E9, an acidic residue on a helix of the target, is approached from both sides of the antibody studied here: the backbone of heavy-chain I105 hydrogen-bonds to it, and light-chain K96 forms a salt bridge with it. The target is a tail protein from an unclassified member of the Caudoviricetes, the tailed bacteriophages, and the sequence shown may be only one domain of it.

Target sequence: METKVKFVEMMSRLLDTDNIYYEMIPEDNKIFPAFAYIFDDQQSTNEIKGSPQNQLILVSFDIATKSVDDLDAIQCKLLSLSGKRNRWFQLVQVVSQADGGTNIETQGDIVTALASITLYS

Around E9, the helix also offers nonpolar V5, V8 and M10 and basic K4, K6 and R13. Strand residues I20, Y21, Y22 and Y37 lie on the side met by the heavy chain, while N86, R87 and W88 lie near the light chain. The binder is an antibody Fv, and its residues are numbered sequentially along each chain, not by an antibody numbering scheme.

Starting antibody, heavy and light chains: VH: QVQLQESGPGLVKPSETLSLTCTVSGGSDGYALYSWVRQPPGKGLEWIGYIDNSGLAVYNPSLKSRLTISVDMSKSQFSLTLSSATAADTAVYYCARGGLLNKVITLSYWGQGTLVTVSS VL: DIVMTQSPLSLPVTPGEPASISCRSSQSLLDDEDDNLLAWYLQKPGQSPQLLIYLASKRASGVPDRFSGSGSGTDFTLKISRVEAEDVGVYYCMQKLEPPLTFGQGTRLEIK

Structure prediction before any mutation:
């Protein structure tokens, strides 16, 4: 739990925005850039008692911007996270950034992308 | 504008379960922590716990063995149950919401509070 | 648990005069980004707490500029430059560095 709170705060700081949503960016959103994230729970081990398991959290991180230049700047910022460590994360890795949003056909000039982020805690 | 409203019985008998619900209106879809805080009459504030949008809760260790916080996003409600109530649980109970505020999650919106008395 | 200690616990003030409230934490409230995870709340008589200051020094929306926060690490101060009658109530500091979230004991500000 605390790791997820700290992740959201870290991303807000890195991207200089509070416009971050759980699961999806609202369809009526008018403010850009906007972001959404999903924590992919790879470790639901609380139902099974036993030895400790690795604490791995996969994050799907959606990006929506109004320009390719803004998207490029955001992707550079995300790459700067790779290798980061602090008191809440043993390691942060940006695993991949896929350009899913050079497709301008959706919602006018909105440019989108997806980043995959791994949190080791 | 976010508004929070506590509801539930104002009187609880000792050994029974204290149960409260907070209804949230005017909120955004952004990440948030939904918290319970209580204040015994004439005393200070005590954090009970919080729950996030996904239903994961963190409890004050002093209450953890008796405490459950849950969320129902379809009703925009979160709830508190505290089993085995005693007179020490008599307090005004507040619900609160904290979203991102200048990049940090901060409890910005508070309900009006509801007094719960534990008495026979 | 992080212990939050406020002083004074009672603060009688003449209207128009400044007031100062101290909050000390048992451990540093700096996070890895060098922000102090401390907030100040005012609970006016008969009301719920309202946020005044977050991140030790930032005013919440709608809070008058006579309120200011300062400090870092373990020592924090809330100042009111000119106390008004509407400022009466109990002031609480709260840490959000880690659960359990903890409050100071409160400082009761009164007009004398």
């Amino acid at each position: 739990m605390e790791t997820k709170v700290k992740f959201v705060e870290m991303m807000s700081r890195l991207l200089d925005t509070d416009n971050i949503y759980y699961e999806m960016i609202p369809e009526d959103n008018k403010i850009f850039p906007a972001f959404a994230y999903i924590f992919d729970d790879q470790q639901s081990t609380n139902e099974i008692k036993g030895s400790p398991q690795n604490q791995l959290i996969l994050v799907s991180f959606d990006i929506a911007t109004k320009s390719v230049d803004d998207l490029d700047a955001i992707q550079c910022k995300l790459l700067s996270l790779s290798g980061k460590r602090n008191r809440w994360f043993q390691l942060v890795q940006v695993v991949s950034q896929a350009d899913g949003g050079t497709n301008i056909e959706t919602q006018g000039d909105i440019v989108t992308a997806l980043a995959s982020i791994t949190l080791y805690s | 504008q976010v508004q929070l409203q506590e509801s539930g019985p104002g009187l609880v008998k000792p050994s029974e379960t204290l149960s409260l619900t907070c209804t949230v209106s005017g909120g955004s879809d952004g990440y948030a922590l939904y918290s319970w805080v209580r204040q015994p009459p004439g005393k200070g504030l005590e954090w009970i716990g919080y729950i996030d949008n996904s239903g994961l809760a963190v409890y004050n260790p002093s209450l953890k063995s008796r405490l459950t916080i849950s969320v129902d996003m379809s009703k925009s409600q979160f709830s508190l149950t505290l089993s085995s109530a005693t007179a020490a649980d008599t307090a005004v109970y507040y619900c609160a919401r904290g979203g991102l505020l200048n990049k940090v999650i901060t409890l910005s919106y508070w309900g009006q509070g509801t007094l719960v008395t534990v008495s026979s | 648990d992080i212990v939050m200690t406020q002083s004074p616990l009672s603060l009688p003030v003449t209207p128009g005069e400044p007031a100062s409230i101290s909050c000390r934490s048992s451990q540093s409230l700096l996070d890895d980004e060098d922000d102090n995870l401390l907030a100040w709340y005012l609970q006016k008589p008969g009301q719920s707490p309202q946020l005044l200051i977050y991140l030790a020094s930032k005013r919440a929306s709608g809070v008058p500029d006579r309120f200011s926060g300062s400090g870092s690490g373990t020592d924090f101060t809330l100042k009111i430059s000119r106390v008004e009658a509407e400022d009466v109530g109990v002031y609480y500091c709260m840490q959000k560095l880690e659960p359990p979230l903890t409050f100071g004991q409160g400082t009761r500000l009164e007009i004398k």

Everything said here about structure and binding was computed, not measured. Each mutant was compared with the parent sequence, meaning the best design up to that point.

Under Y to K at heavy position 31, the affinity of this binder was predicted to move downward. In CDR-H1 of the parent sequence, Y31 packed against target V5, V8 and Y37, a largely nonpolar and aromatic patch. The model gave K31 no settled placement. A charged lysine probably suited that patch less well than an aromatic ring. The parent sequence was kept.

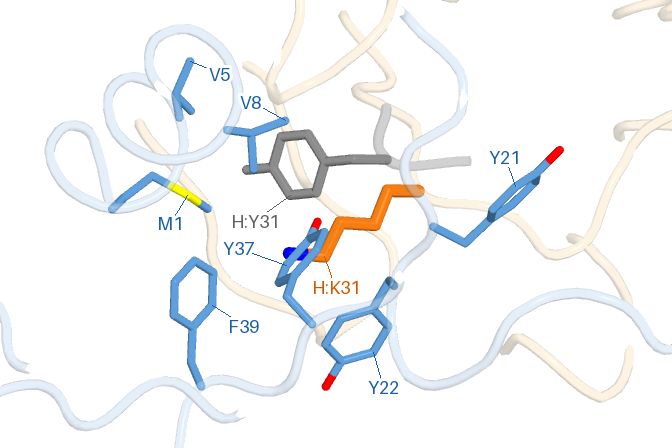
Heavy-chain Y31K laid onto the parent pose, with the old side chain in gray, the new one in orange and target residues, including V5, V8 and Y37, in blue. These views use one predicted model apiece and draw its polar contacts as dashes; the text goes by what most predictions agree on, which may be fewer bonds.

The second mutant carried four heavy-chain edits: D to Y at position 52, N to T at 53, A to P at 57 and V to I at 104. Seemingly, this variant's predicted affinity for the target, compared with that of the parent sequence, was lower. Beforehand, D52 and A57 had no steady contact with the target, N53 only brushed Y22, and V104 only brushed E9. None of the replacements was placed with confidence, so the contacts do not explain the loss or show which edit caused it. The parent sequence was unchanged.

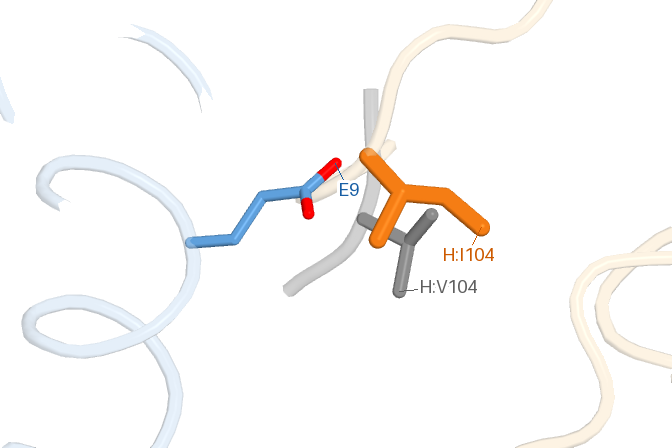
Heavy-chain V104I laid onto the parent pose, beside target E9.

Light chain, CDR-L1: L to E at position 30, D to W at 32 and E to Q at 33 in the binder were predicted to leave binding to the target about as it was. D32 had packed on target R87 and formed a salt bridge with it; W32 packed on M10 and N86 instead. E33 had packed on R13 and paired with K84, whereas Q33 kept only the packing on R13. E30 made slight contact with R87, and heavy-chain Y31 no longer packed on V5. New aromatic contacts may have offset the lost charge pairs, though the edits were not separated. The parent sequence stayed in place.

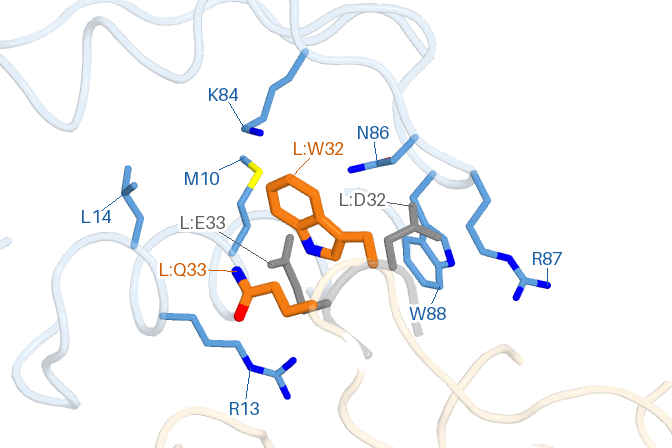
Light-chain D32W and E33Q, with target M10, R13, K84, N86 and R87 among the residues drawn.

Under D to S at heavy position 52, the affinity of this binder was predicted to move downward. This was a single edit in CDR-H2, at a position where D52 had no steady contact with the target. S52 had no reliable placement either. The contacts therefore leave the result unexplained; they show only that a residue can matter to a prediction without visibly touching the target. The parent sequence was again retained.

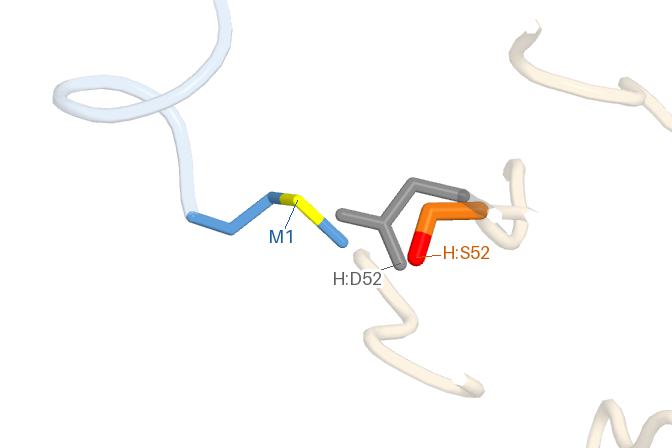
Heavy-chain D52S laid onto the parent pose, near target M1.

The next mutant combined Y to H at heavy position 50, L to A at 100 and V to I at 104. Seemingly, its predicted affinity for the target, compared with that of the parent sequence, was lower. Y50 had hydrogen-bonded to target E2. L100, in CDR-H3, had packed across V8, E9, S12, D18 and I20, and V104 had lightly touched E9. The new side chains could not be placed confidently. Alanine is much smaller than leucine, so lost packing at position 100 is a plausible contributor, but the three edits cannot be told apart. The parent sequence did not change.

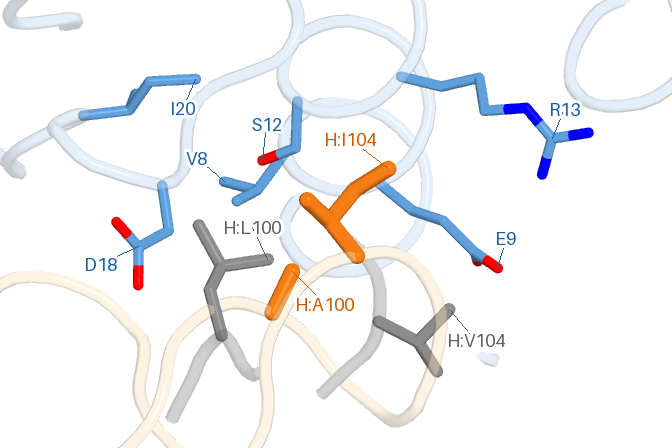
Heavy-chain L100A and V104I, with target V8, E9, S12, D18 and I20 among the residues drawn.

Both chains: L to V at heavy position 56, D to E at light position 32 and L to Y at light position 97 in the binder were together predicted to strengthen binding to the target. V56 kept the packing of L56 on target M1 and K4. D32 had packed on R87 and paired with it, while E32 made only slight contacts with N86, R87 and W88. At position 97, leucine had merely grazed E2, K6, R87 and W88; tyrosine packed on R87 and hydrogen-bonded to it. That gain may have helped, since tyrosine brings both an aromatic ring and a polar group, but no single edit can take the credit. This mutant became the parent sequence.

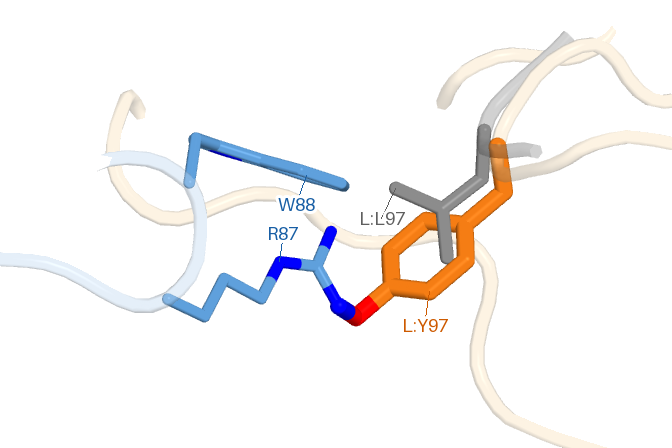
Light-chain L97Y, with target R87 and W88.

Under G to Y at heavy position 30, the affinity of this binder was predicted to move sharply downward. G30, in CDR-H1, had lain lightly against target I20 and Y21. Y30 received no dependable placement. Glycine has no side chain beyond a hydrogen, so the bulk of tyrosine was probably hard to accommodate there. The parent sequence was left as it stood.

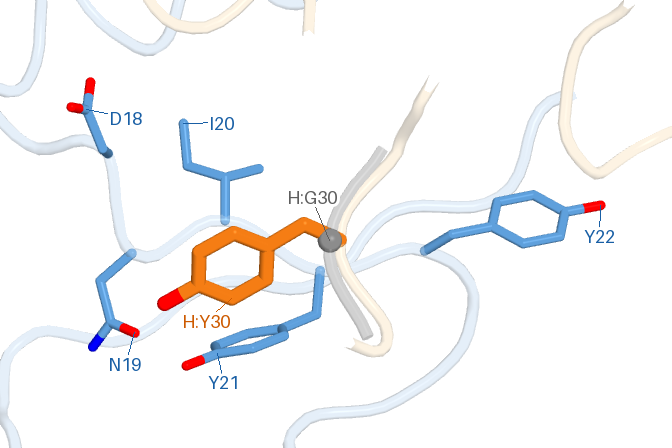
Heavy-chain G30Y laid onto the parent pose, with target I20, Y21 and Y22 among the residues drawn.

The following mutant had one edit in CDR-L3, P to R at light position 99. Seemingly, its predicted affinity for the target, compared with that of the parent sequence, was far lower. P99 had packed on target E2, whereas R99 had no trustworthy position. An arginine might have been expected to attract acidic E2, so charge alone does not account for the result; its much greater length may have been the difficulty. The parent sequence remained the same.

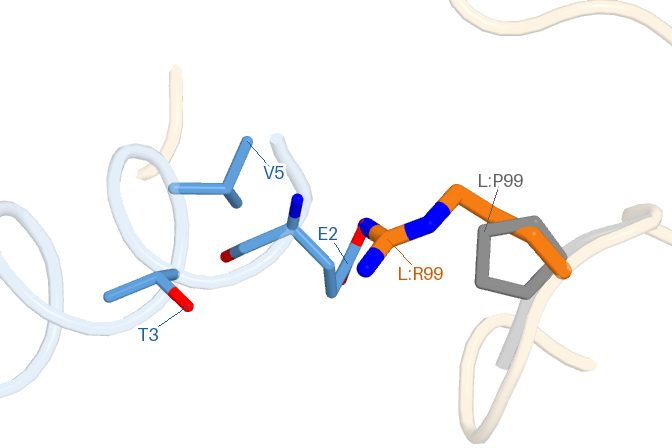
Light-chain P99R laid onto the parent pose, with target E2, T3 and V5.

Heavy chain, CDR-H3: K to G at position 103 in the binder was predicted to strengthen binding to the target. K103 had packed on target S12, R13 and D16, formed a salt bridge with D16, and hydrogen-bonded to D18 through its backbone. G103 kept only light contacts with E9, S12, R13 and D18. Nearby, L100 gained packing on E9 and lost it on V8. Despite the lost salt bridge, removing a positive charge from beside basic R13 may have been favorable. The glycine was carried into the parent sequence.

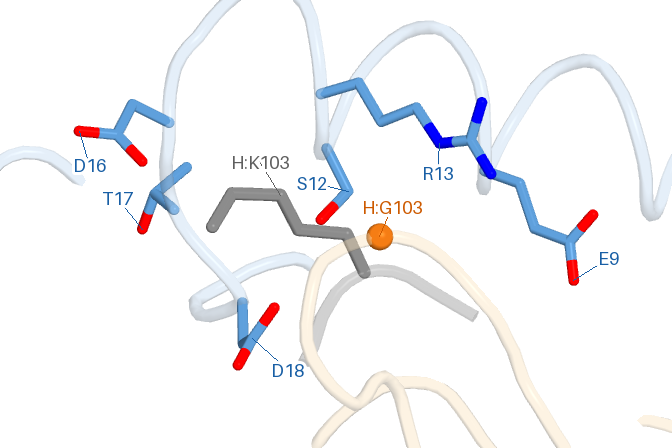
Heavy-chain K103G, with target S12, R13, D16 and D18 among the residues drawn.

Under D to R at heavy position 29, the affinity of this binder was predicted to move upward. D29, in CDR-H1, had packed on target Y21. R29 packed on P26 and formed a salt bridge with D28. The likely reason is charge: the edit replaced an acid near acidic D28 with a base that could pair with it. R29 joined the parent sequence.

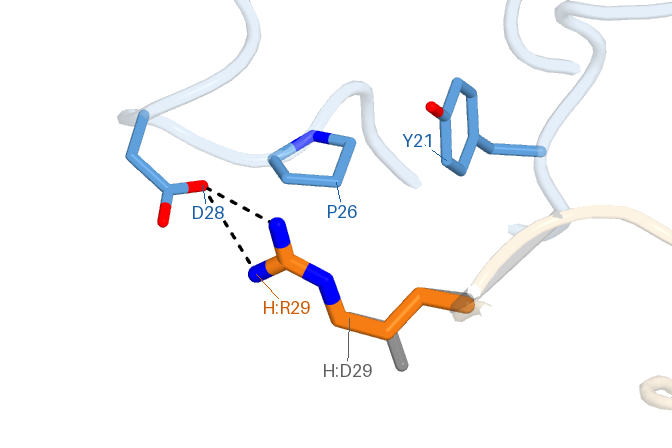
Heavy-chain D29R, with target Y21, P26 and D28.

Another mutant combined G to A at heavy position 30 with three light-chain edits: E to F at 33, K to N at 58 and P to T at 99. Seemingly, its predicted affinity for the target, compared with that of the parent sequence, was higher. A30 packed on target Y21, which G30 had only brushed. F33 kept the packing of E33 on R13 and added M10. T99 packed on E2 and hydrogen-bonded to it through both side chain and backbone, where P99 had made only light contact with E2 and W88. Position 58 had no steady contact before or after. Elsewhere, heavy-chain Y50 gained packing on V5, light-chain E32 gained a hydrogen bond to N86, and the backbone hydrogen bond of light-chain Y97 moved from R87 to K6. The added contacts plausibly contributed, but their shares are unknown. All four edits entered the parent sequence.

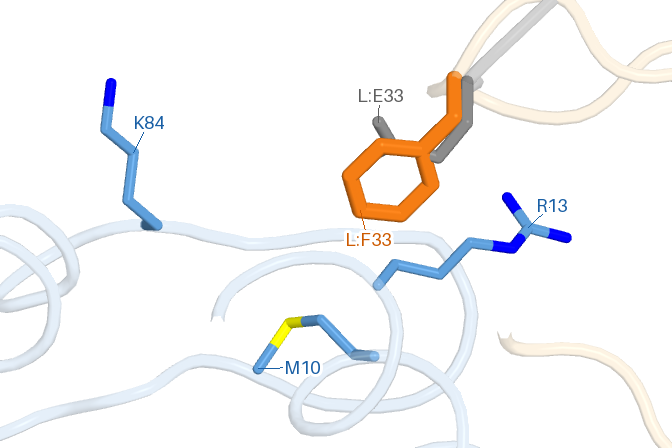
Light-chain E33F, with target M10, R13 and K84.

Light chain, CDR-L1: E to D at position 32 in the binder was predicted to weaken binding to the target. E32 had packed on target N86 and hydrogen-bonded to it. D32 packed on R87 and hydrogen-bonded to its backbone instead, while heavy-chain I105 gained packing on E9. Both side chains are acidic, so the shorter reach of aspartate is the likelier cause. The parent sequence kept its glutamate.

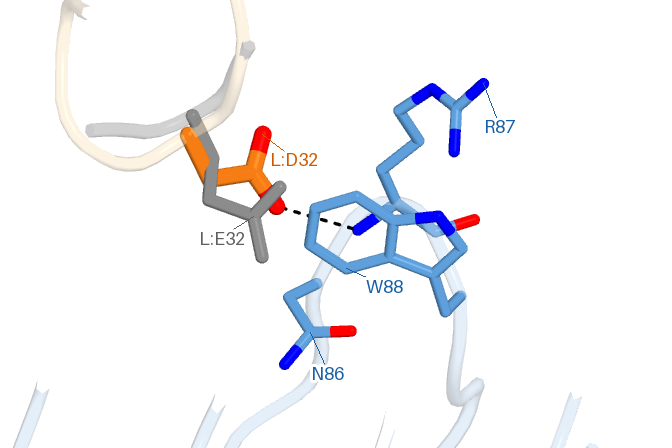
Light-chain E32D, with target N86, R87 and W88.

Under R to D at heavy position 29, the affinity of this binder was predicted to move sharply downward. R29 had packed on target Y21 and P26 and paired with D28; D29 kept only the packing on Y21. In the light chain, E32 exchanged its hydrogen bond to N86 for one to the backbone of R87, Y97 lost its backbone hydrogen bond to K6, and E98 lost its salt bridge with R87. Placing an acid near D28 in place of a base probably accounts for part of the loss. The parent sequence retained R29.

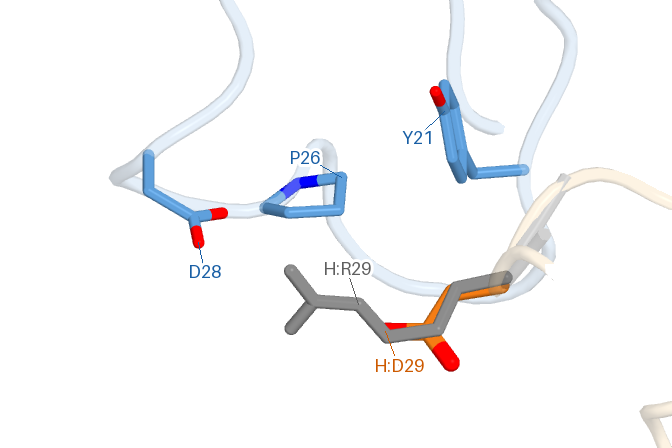
Heavy-chain R29D, with target Y21, P26 and D28.

A further mutant carried three heavy-chain edits: A to I at position 57, N to R at 102 and I to V at 105. Seemingly, its predicted affinity for the target, compared with that of the parent sequence, was higher. A57 had only brushed target M1, and I57 made no steady contact. Both N102 and R102 touched R13 and D18 lightly. V105 kept the backbone hydrogen bond of I105 to E9 and added packing on E9. These changes are small and do not clearly explain the gain or assign it to one edit. The three edits were adopted.

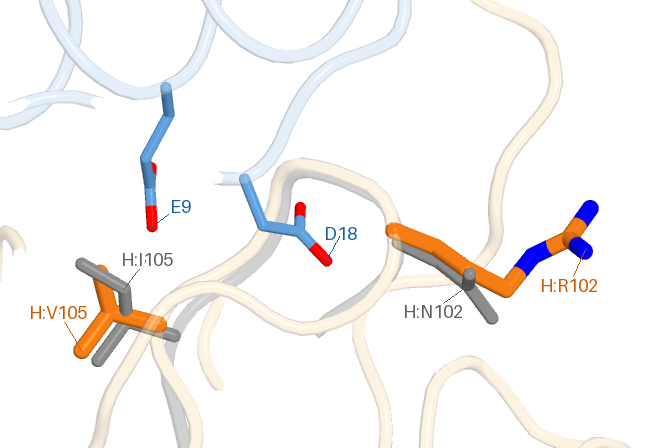
Heavy-chain I105V and N102R, with target E9 and D18.

This last mutant was the best design overall, with predicted binding far better than that of the starting antibody.

Final antibody, heavy and light chains: VH: QVQLQESGPGLVKPSETLSLTCTVSGGSRAYALYSWVRQPPGKGLEWIGYIDNSGVIVYNPSLKSRLTISVDMSKSQFSLTLSSATAADTAVYYCARGGLLRGVVTLSYWGQGTLVTVSS VL: DIVMTQSPLSLPVTPGEPASISCRSSQSLLDEFDDNLLAWYLQKPGQSPQLLIYLASNRASGVPDRFSGSGSGTDFTLKISRVEAEDVGVYYCMQKYETPLTFGQGTRLEIK

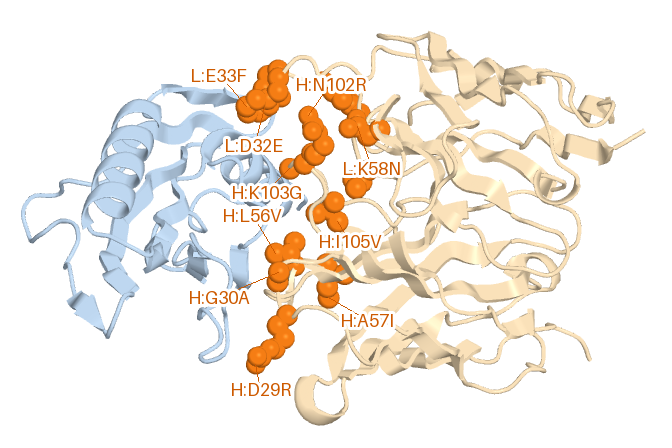
The whole final complex, with the target in pale blue, the binder in pale orange and the side chains that differ from the start as orange spheres.

For this target, the predictions favored a heavy chain with arginine at position 29, where it can pair with target D28; edits in both directions supported this. Position 30 called for a small residue: tyrosine was strongly disfavored, while alanine appeared in a successful combination. Y31 should stay aromatic rather than become lysine, since it faces V8 and Y37. Glycine was preferred to lysine at 103, near R13. L100 packs on E9, S12, D18 and I20 and is best kept large and nonpolar, although its alanine edit was never tested alone. D52 is also best left unchanged, for reasons the contacts do not reveal.

In the light chain, glutamate was preferred to aspartate at 32, beside N86. Threonine at 99 suited E2 in combination, whereas arginine there was strongly disfavored. Phenylalanine at 33, against M10 and R13, and tyrosine at 97, against R87, also belonged to successful combinations, so their separate value remains uncertain. K96 and E98, which pair with E9 and R87 in the final model, were never varied and are reasonable to preserve. The main things to avoid are an acid near D28, bulk at heavy position 30 and a long, charged side chain at light position 99.